# Exploring antibody swaps against a helix-hairpin-helix protein

The target is a helix-hairpin-helix domain-containing protein from Microvirga.

Target sequence: MGLDDPFPIEKCSGRVRGAILAEFQGRCPTIREVASISDAQWLTVPNIGPTTLEELRSMTHPVPNGESRPNPTGMPDGELLSRLNRLQRELNIIVGEIRARFSAGISKKNQPR

Starting antibody Fv, numbered sequentially along each chain: VH: QVQLQESGPGLVKPSETLSLTCTVSGFSVSNYYLHWVRQAPGKGLEWLGVITRDGETGYNTPFTSRLTISVDTSKNQFSLKLSSVTAADTAVYYCARGEFYVLNHWGQGTLVTVSS VL: EIVLTQSPDFQSVTPKEKVTITCRASQSVRYALHWYQQKPDQSPKLLIKHASELESGIPSRFSGSGSGTDFTLTINSLEAEDAATYYCQQSEGSPPTFGQGTKLEIK

The predicted pose of the binder on its target:
């Protein structure tokens, strides 16, 4: 799976799918095309709001890096468990990187969120 | 076949309004982002502005007070008006169709000269 | 606004050679970088969109690469009809901007 593959438009709701197709005149865009449209530009498209934009962004940055909101309701049990294990590995990698970055000088008064 | 054609006066006096129309065929103006771009003689391309599928406009900063882009869906046309022109506005003016800001079809361009 | 700087400004090239033109953005434009060809007395023509996607109808000797701030247009075997001015354009920031252009001439 790469940036030049078709955007997985069938995973979008009918409303979002229609909005994307309208912008590309019925053509299914590539993942690269969707990724290349800026946030400001997407937010001008009818039926594309901040939540939908987050969803689009998760589909243009293919896993294994975590997506915030997968749709688990329709998944088989094995696939759901595999997804969970993958997300856990990613979390552990991020935790390890954070610890490595802060091990020499961690302070309680560092950066608020 | 997708075609865009600019039309309007080729000569405009200083301080007056430059007015151009882009007539299109092979697509509906309501389905695309519609852009104006200009090119001063011997110079590079300068983006002027856009009108979105929803009719919202965006203009390049130097032109925000002088530029109006509009669309006429019944005639399948969109237009540019640039007020208070000077010799610095002499350029070839292009209309273009975009998928967002990717300009995949361009008109032939029309030279507009600003001169007394 | 995002400034695009092309290199070189001008290049005189021999047919069948490989030609490389670069475009550097003053800040990241991710993949939102497009290339246009403009022949004398003609309107610009889209060649490459989104850094590396070849527009329909464009010869395969044209290719694009890069992301972020550094981008390259490559013509792998230059032909005489490729003599033109080439422009990069970004669509990440507002306003969209063009590079200053690179003029290619045939020796």

All structures and binding effects described here are computed predictions, not measurements.

## Mutant 1

The swaps are light-chain Tyr31Trp, Ala32Thr and Glu92Met. In the starting design, the first parent, Tyr31 rests against target Leu3 and Arg32, while Ala32 and Glu92 graze target Ser36.

The mutant is predicted to destabilize the complex greatly and is dropped. No reliable pose emerges, so crowding by the larger side chains is only a guess.

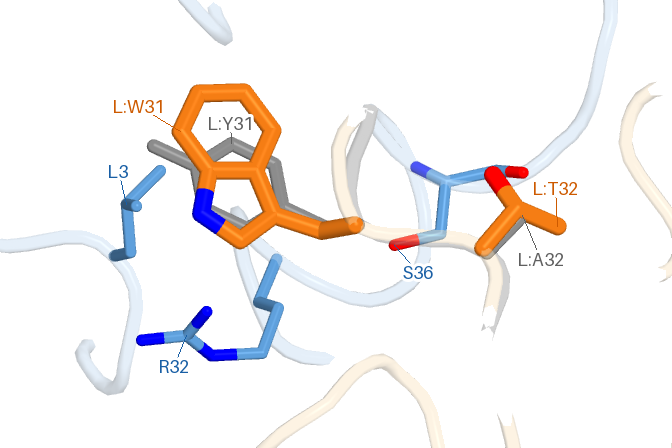
Light-chain Tyr31Trp and Ala32Thr overlaid on the parent's pose near target Leu3, Arg32 and Ser36, with old side chains gray, new ones orange and target residues blue. The close-ups each come from a single predicted structure, whose polar contacts are dashed; the text follows the consensus of the predictions, so the two can differ.

## Mutant 2

Heavy-chain Arg53Asn and Asp54Ala join light-chain Arg30Trp. Arg53 forms a salt bridge with target Glu23, Asp54 lies against target Pro46, and Arg30 hydrogen-bonds to the backbone of target Ala35.

These swaps are expected to hurt badly, and the parent stays. The antibody cannot be placed with confidence. One plausible cost is that neutral asparagine cannot keep the salt bridge.

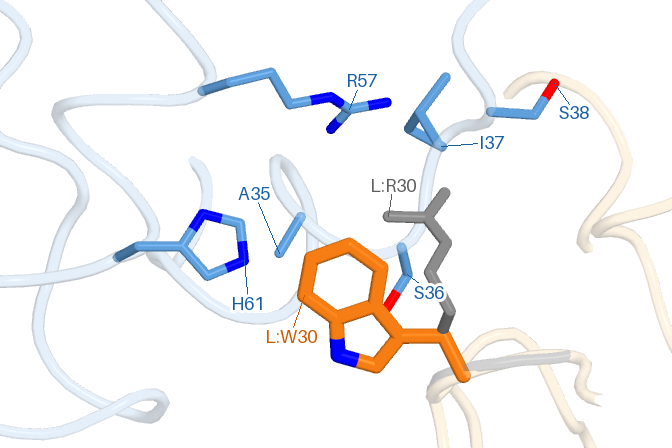
Light-chain Arg30Trp overlaid on the parent's pose near target Ala35, Ser36 and Arg57.

## Mutant 3

The heavy chain takes Tyr32Ser and Phe100Tyr. Tyr32 touches target Gln25, while Phe100, in CDR-H3, sits among target Glu23, Phe24, Ile37, Gln41, Trp42 and Val45.

Predicted binding is far weaker, so neither swap is kept. There is no dependable pose, but the largely hydrophobic pocket may be a poor place to bury tyrosine's hydroxyl.

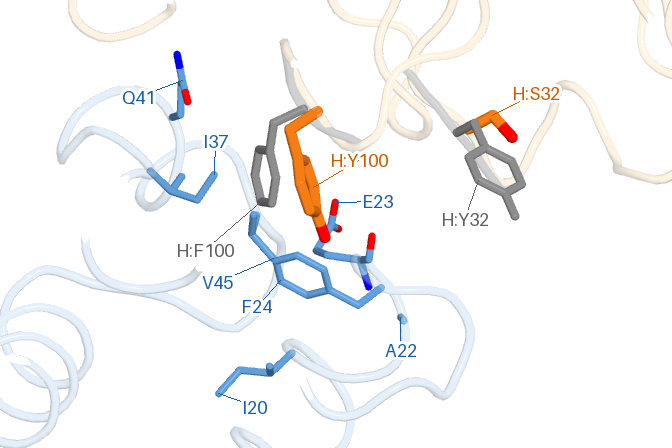
Heavy-chain Phe100Tyr and Tyr32Ser overlaid on the parent's pose, with target Phe24, Ile37 and Val45.

## Mutant 4

Heavy-chain Glu56Arg is paired with light-chain Glu53Ile. Glu56 grazes target Thr44. Glu53, in CDR-L2, hydrogen-bonds to target Thr30 and lies near target Asp4, Arg32 and Glu33.

The pair is predicted to stabilize the complex greatly, and this mutant becomes the parent. Ile53 packs against target Arg32 and Glu33, while Arg56 only brushes target Leu43 and Thr44. Removing a negative charge near the target's Asp4 and Glu33 probably outweighs the lost hydrogen bond and contacts lost elsewhere, though neither swap is tested alone.

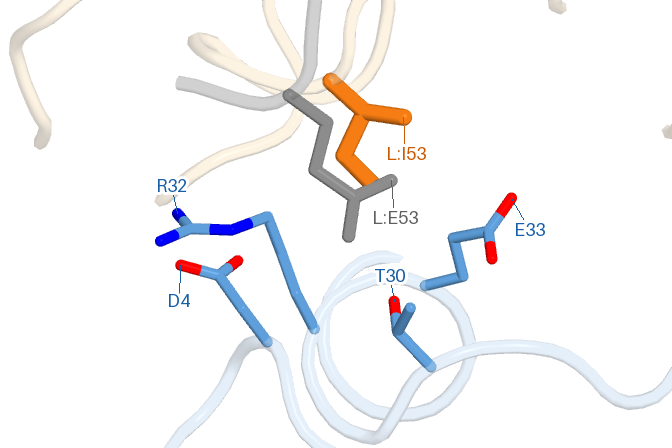
Light-chain Glu53Ile beside target Asp4, Thr30, Arg32 and Glu33.

## Mutant 5

Next come light-chain Tyr31Asp and Ile53His. Tyr31 leans on target Leu3 and Arg32, and Ile53 on target Arg32 and Glu33.

The mutant is predicted to bind much more weakly and is set aside. Asp31 gains a salt bridge to target Arg32, but His53 hardly reaches target Thr30. Charges pay a price to shed water, so the new ion pair may not repay the lost packing.

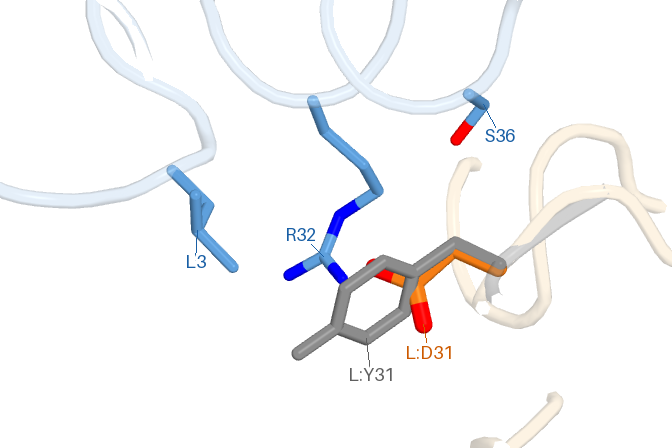
Light-chain Tyr31Asp near target Leu3 and Arg32, with the parent overlaid on the new pose.

## Mutant 6

Heavy-chain Tyr33Asn accompanies light-chain Arg30Gly and Ser91Arg. Hydrogen bonds link Tyr33 to target Thr44, Arg30 to target Ala35, and the Ser91 backbone to target Gln41.

The combination is expected to hurt considerably, leaving the parent in place. In a shifted pose, Asn33 bonds to target Glu23, Gly30 makes no stable contact, and Arg91 keeps the backbone bond. CDR-H2 gains contacts, but light-chain Tyr31 and His50 come away from target Arg32, which may explain the loss.

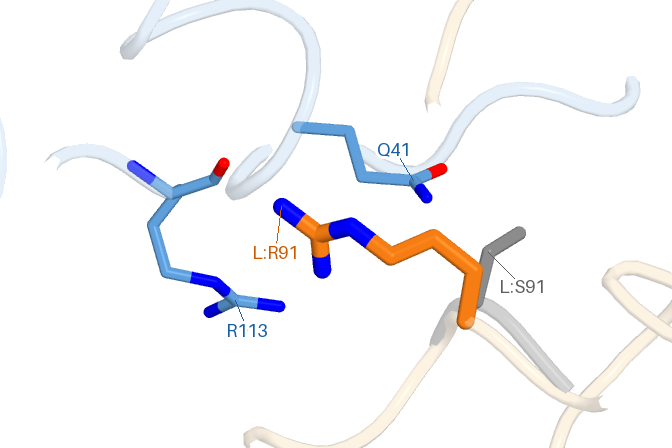
Light-chain Ser91Arg near target Gln41 and Arg113, with the parent overlaid on the new pose.

## Mutant 7

The swaps are heavy-chain Tyr33Arg and Tyr101Phe, with light-chain Glu92Asp. Tyr33 hydrogen-bonds to target Thr44, Tyr101 rests on target Gln41, and Glu92 skims target Ser36 and Ser38.

This mutant is predicted to bind more tightly and becomes the parent. Arg33 keeps the hydrogen bond and adds a salt bridge to target Glu23, Phe101 preserves the packing, and Asp92 stays peripheral. The pose adjusts, adding CDR-H2 contacts but breaking the bond from light-chain Ser52 to target Arg32. The new salt bridge is a likely contributor, though the swaps cannot be separated.

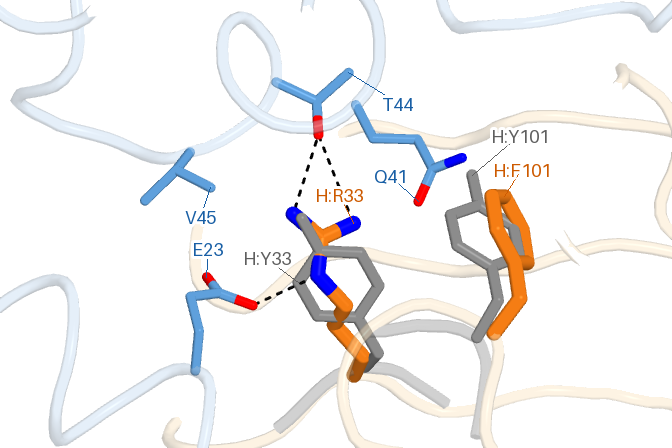
Heavy-chain Tyr33Arg and Tyr101Phe near target Glu23, Gln41 and Thr44, with the parent overlaid on the new pose.

## Mutant 8

The heavy chain receives Arg33Asn, Asp54Asn and Phe100Gln. Arg33 engages target Glu23 and Thr44, Asp54 touches target Pro46, and Phe100 fills the pocket around target Phe24.

A large destabilization is predicted, and the swaps are discarded. No trustworthy pose remains. Losing a charge pair and putting an amide among hydrophobic residues could each contribute.

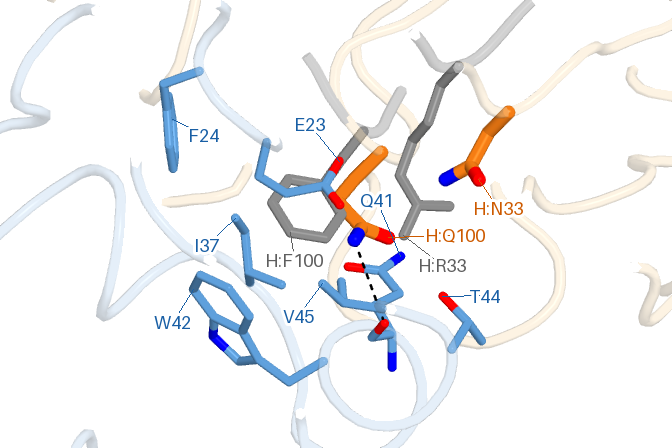
Heavy-chain Phe100Gln and Arg33Asn with target Glu23, Phe24, Trp42 and Thr44.

## Mutant 9

Heavy-chain Arg33Tyr comes with heavy-chain Glu99His. Arg33 pairs with target Glu23. Glu99 pairs with target Arg27, packs against target Phe24 and Gln25, and lies near target Glu33.

Binding is predicted to be much weaker, so the parent stands. The pose moves: Tyr33 contacts target Gln41 and Thr44, and His99 contacts target Glu23 and Phe24. These contacts apparently cannot replace the salt bridges lost at both positions.

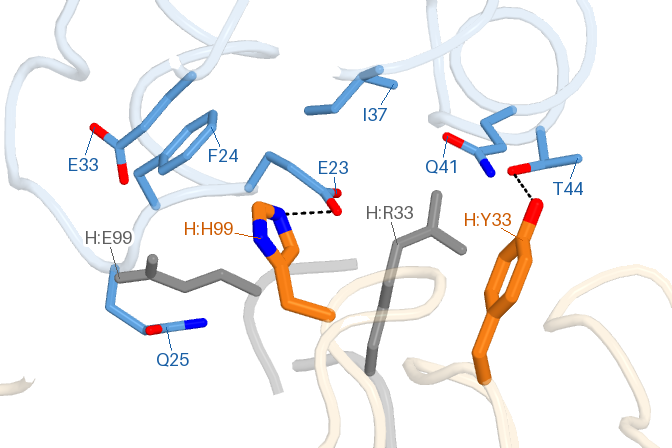
Heavy-chain Glu99His and Arg33Tyr with target Glu23, Phe24, Gln41 and Thr44.

## Mutant 10

Heavy-chain Gly98Arg joins light-chain Tyr31Ser and His50Phe. The Gly98 backbone bonds to target Gln25, Tyr31 covers target Leu3 and Arg32, and His50 lies along target Arg32, Glu33 and Ser36.

The set is expected to hurt severely and is not kept. Without a credible pose the cause is uncertain, but arginine may not fit glycine's space, and serine cannot match a ring's packing.

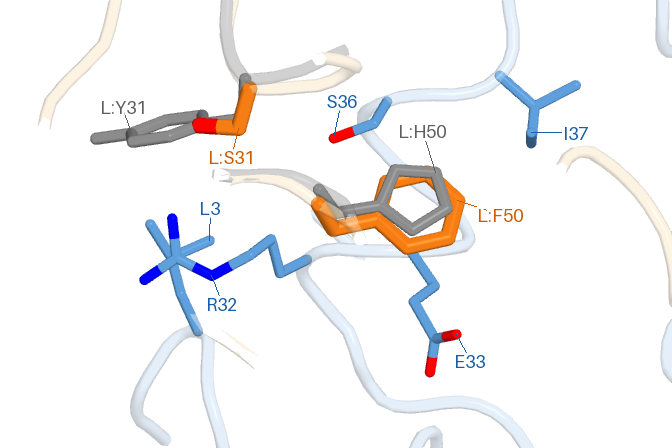
Light-chain His50Phe and Tyr31Ser overlaid on the parent's pose near target Leu3, Arg32 and Glu33.

## Mutant 11

Here the swaps are heavy-chain Tyr32Trp and light-chain Ser94Gly. Tyr32 rests against target Gln25, while Ser94 has no lasting target contact.

Predicted binding is essentially unchanged, and the parent is retained. Trp32 keeps the packing, and both it and the heavy-chain Asn31 backbone bond to target Gln25. Heavy-chain Arg97 and Gly98 lose their bonds to that residue, so the gains and losses seem to cancel.

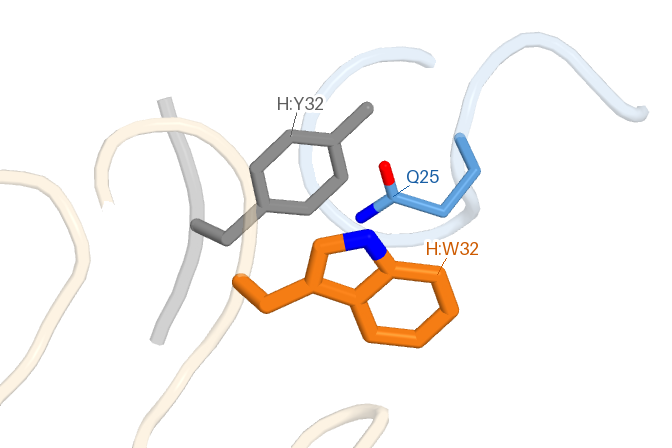
Heavy-chain Tyr32Trp beside target Gln25.

## Mutant 12

Heavy-chain Gly98Asn and Phe100Leu accompany light-chain Arg30Tyr. Gly98 bonds to target Gln25, Phe100 occupies the pocket, and Arg30 bonds to the backbone of target Ala35 and Ser36.

The swaps are predicted to destabilize the complex sharply and are dropped. No pose is convincing. Leucine is hydrophobic but may fill the pocket less well than a flat ring, and replacing glycine may strain the loop.

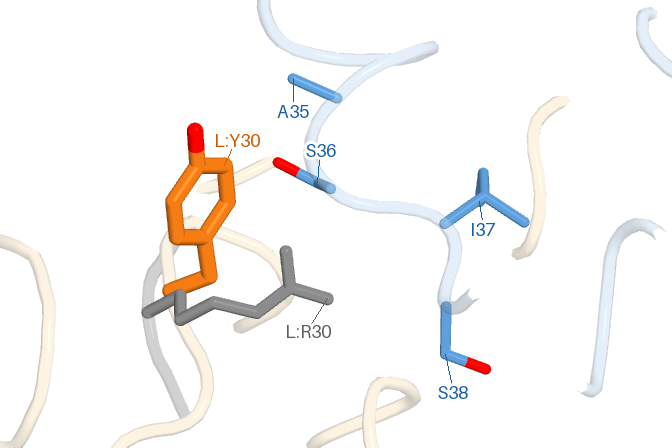
Light-chain Arg30Tyr overlaid on the parent's pose near target Ala35 and Ser36.

## Mutant 13

Heavy-chain Asp54Ala is combined with light-chain Arg30Gly and Gly93Ser. Asp54 touches target Pro46, Arg30 bonds to the target backbone at Ala35 and Ser36, and Gly93 has no regular partner.

Together they are expected to help, making this the new parent. The pose shifts, with Ala54 still against target Pro46 and neither Gly30 nor Ser93 in stable contact. Heavy-chain Arg56 also loses its bond to the backbone of target Thr44. The contacts do not explain the gain.

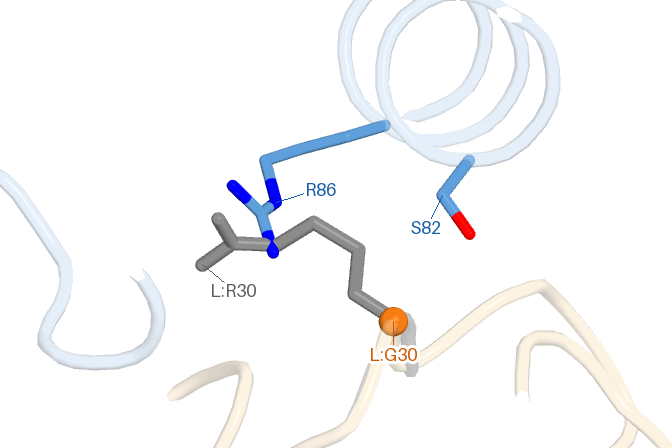
Light-chain Arg30Gly with target Ser82 and Arg86, the parent overlaid on the new pose.

## Mutant 14

The swaps are heavy-chain Phe101Ala and Asn104His, plus light-chain Gly30Glu. Phe101 lies on target Gln41, Asn104 hydrogen-bonds to target Gln25, and Gly30 has no consistent contact.

The mutant is predicted to bind far more weakly, so the parent remains. Ala101 loses contact, His104 only grazes target Gln25, and Glu30 brushes target Ala35. Heavy-chain Arg53 and Ala54 also lose packing as the pose moves, suggesting that the original CDR-H3 contacts help seat the antibody.

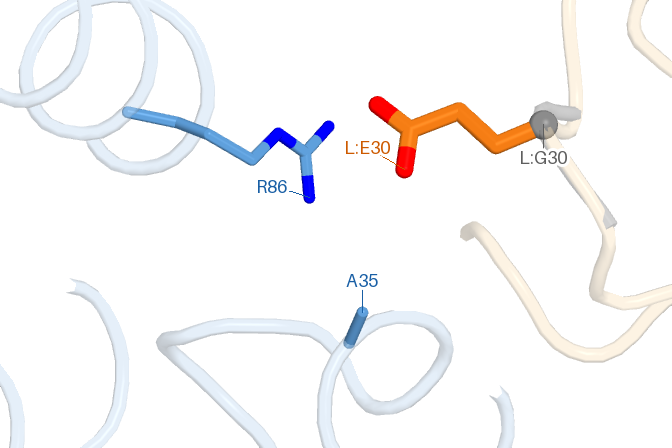
Light-chain Gly30Glu near target Ala35 and Arg86, with the parent overlaid on the new pose.

## Mutant 15

Heavy-chain Thr52Val and Phe100Tyr join light-chain Tyr31Asn. Thr52 skims target Thr44, Phe100 sits in the pocket, and Tyr31 meets target Leu3 and Arg32.

This set is expected to hurt greatly and is discarded. As in mutant 3, which shares Phe100Tyr, no reliable pose appears. That adds suspicion to the hydroxyl, although losing the light-chain ring could also matter.

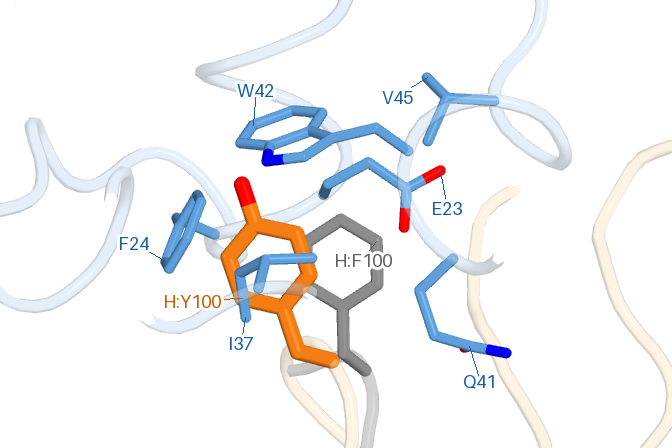
Heavy-chain Phe100Tyr overlaid on the parent's pose among target Phe24, Ile37, Trp42 and Val45.

## Mutant 16

Heavy-chain Glu99Ser and Phe101Asn flank Phe100. Glu99 forms the salt bridge to target Arg27, and Phe101 covers target Gln41.

The pair is predicted to destabilize the complex and is not adopted. Ser99 touches target Phe24 and bonds to the backbone of target Glu23, while Asn101 scarcely reaches target Gln41. The new bond probably cannot offset the missing charge pair and ring packing.

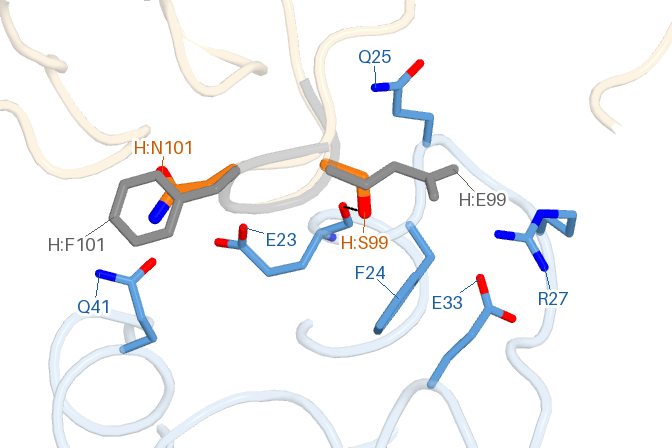
Heavy-chain Glu99Ser and Phe101Asn with target Glu23, Phe24, Arg27 and Gln41.

## Mutant 17

Heavy-chain Arg53Leu is paired with light-chain Gly30Ser. Arg53 lies against target Ala22 and forms a salt bridge with target Glu23, while Gly30 has no settled partner.

Weaker binding is predicted, and the parent is kept. In a shifted pose, Leu53 retains only the packing against target Ala22, and Ser30 gains no lasting contact. The lost salt bridge is the likeliest cause, consistent with mutant 2.

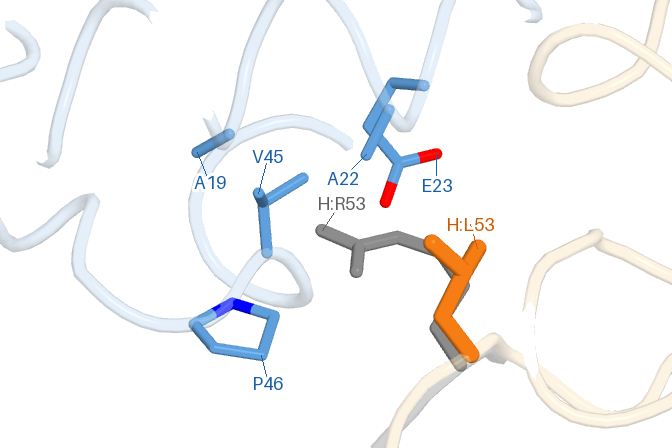
Heavy-chain Arg53Leu near target Ala22, Glu23 and Pro46.

## The resulting design

Mutant 13 is the best overall and is predicted to bind far more tightly than the starting antibody, with a confidently modelled interface. It carries heavy-chain Tyr33Arg, Asp54Ala, Glu56Arg and Tyr101Phe, and light-chain Arg30Gly, Glu53Ile, Glu92Asp and Gly93Ser.

Final sequence: VH: QVQLQESGPGLVKPSETLSLTCTVSGFSVSNYRLHWVRQAPGKGLEWLGVITRAGRTGYNTPFTSRLTISVDTSKNQFSLKLSSVTAADTAVYYCARGEFFVLNHWGQGTLVTVSS VL: EIVLTQSPDFQSVTPKEKVTITCRASQSVGYALHWYQQKPDQSPKLLIKHASILESGIPSRFSGSGSGTDFTLTINSLEAEDAATYYCQQSDSSPPTFGQGTKLEIK

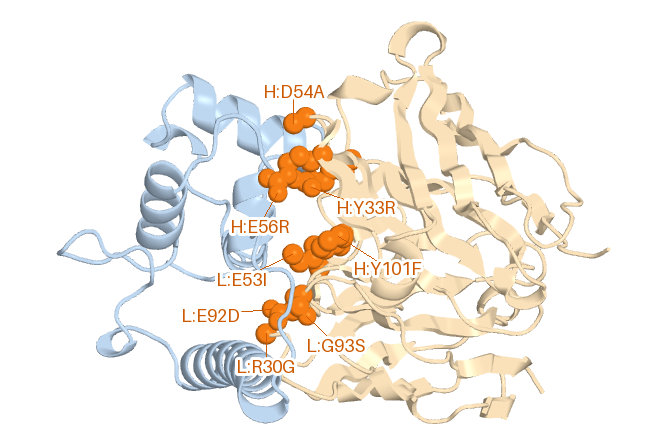
The whole final complex, with the target pale blue, the antibody pale orange and side chains that differ from the start as orange spheres.

## What this target wants from a binder

Every mutant combines swaps, so preferences at single positions are inferences.

At the center, the predictions favor heavy-chain Phe100 in the pocket lined by target Phe24, Ile37, Trp42 and Val45. Every mutant with tyrosine, glutamine or leucine there fares far worse. They also favor an aromatic ring at heavy-chain 101 against target Gln41, and keeping heavy-chain Gly98 and Asn104 beside target Gln25, where heavy-chain 32 appears to accept tyrosine or tryptophan.

Around that center, they favor complementary charges: heavy-chain Arg33 and Arg53 toward target Glu23, and heavy-chain Glu99 toward target Arg27. On the light chain, they favor the rings of Tyr31 and His50 against target Arg32, and nonpolar Ile53 beside target Glu33. Light-chain 30 needs no side-chain contact.

The predictions argue against placing an acid at light-chain 53, enlarging heavy-chain Gly98, neutralizing the heavy-chain salt bridges, or trading packed rings for small polar side chains, even when the trade offers a new charge pair.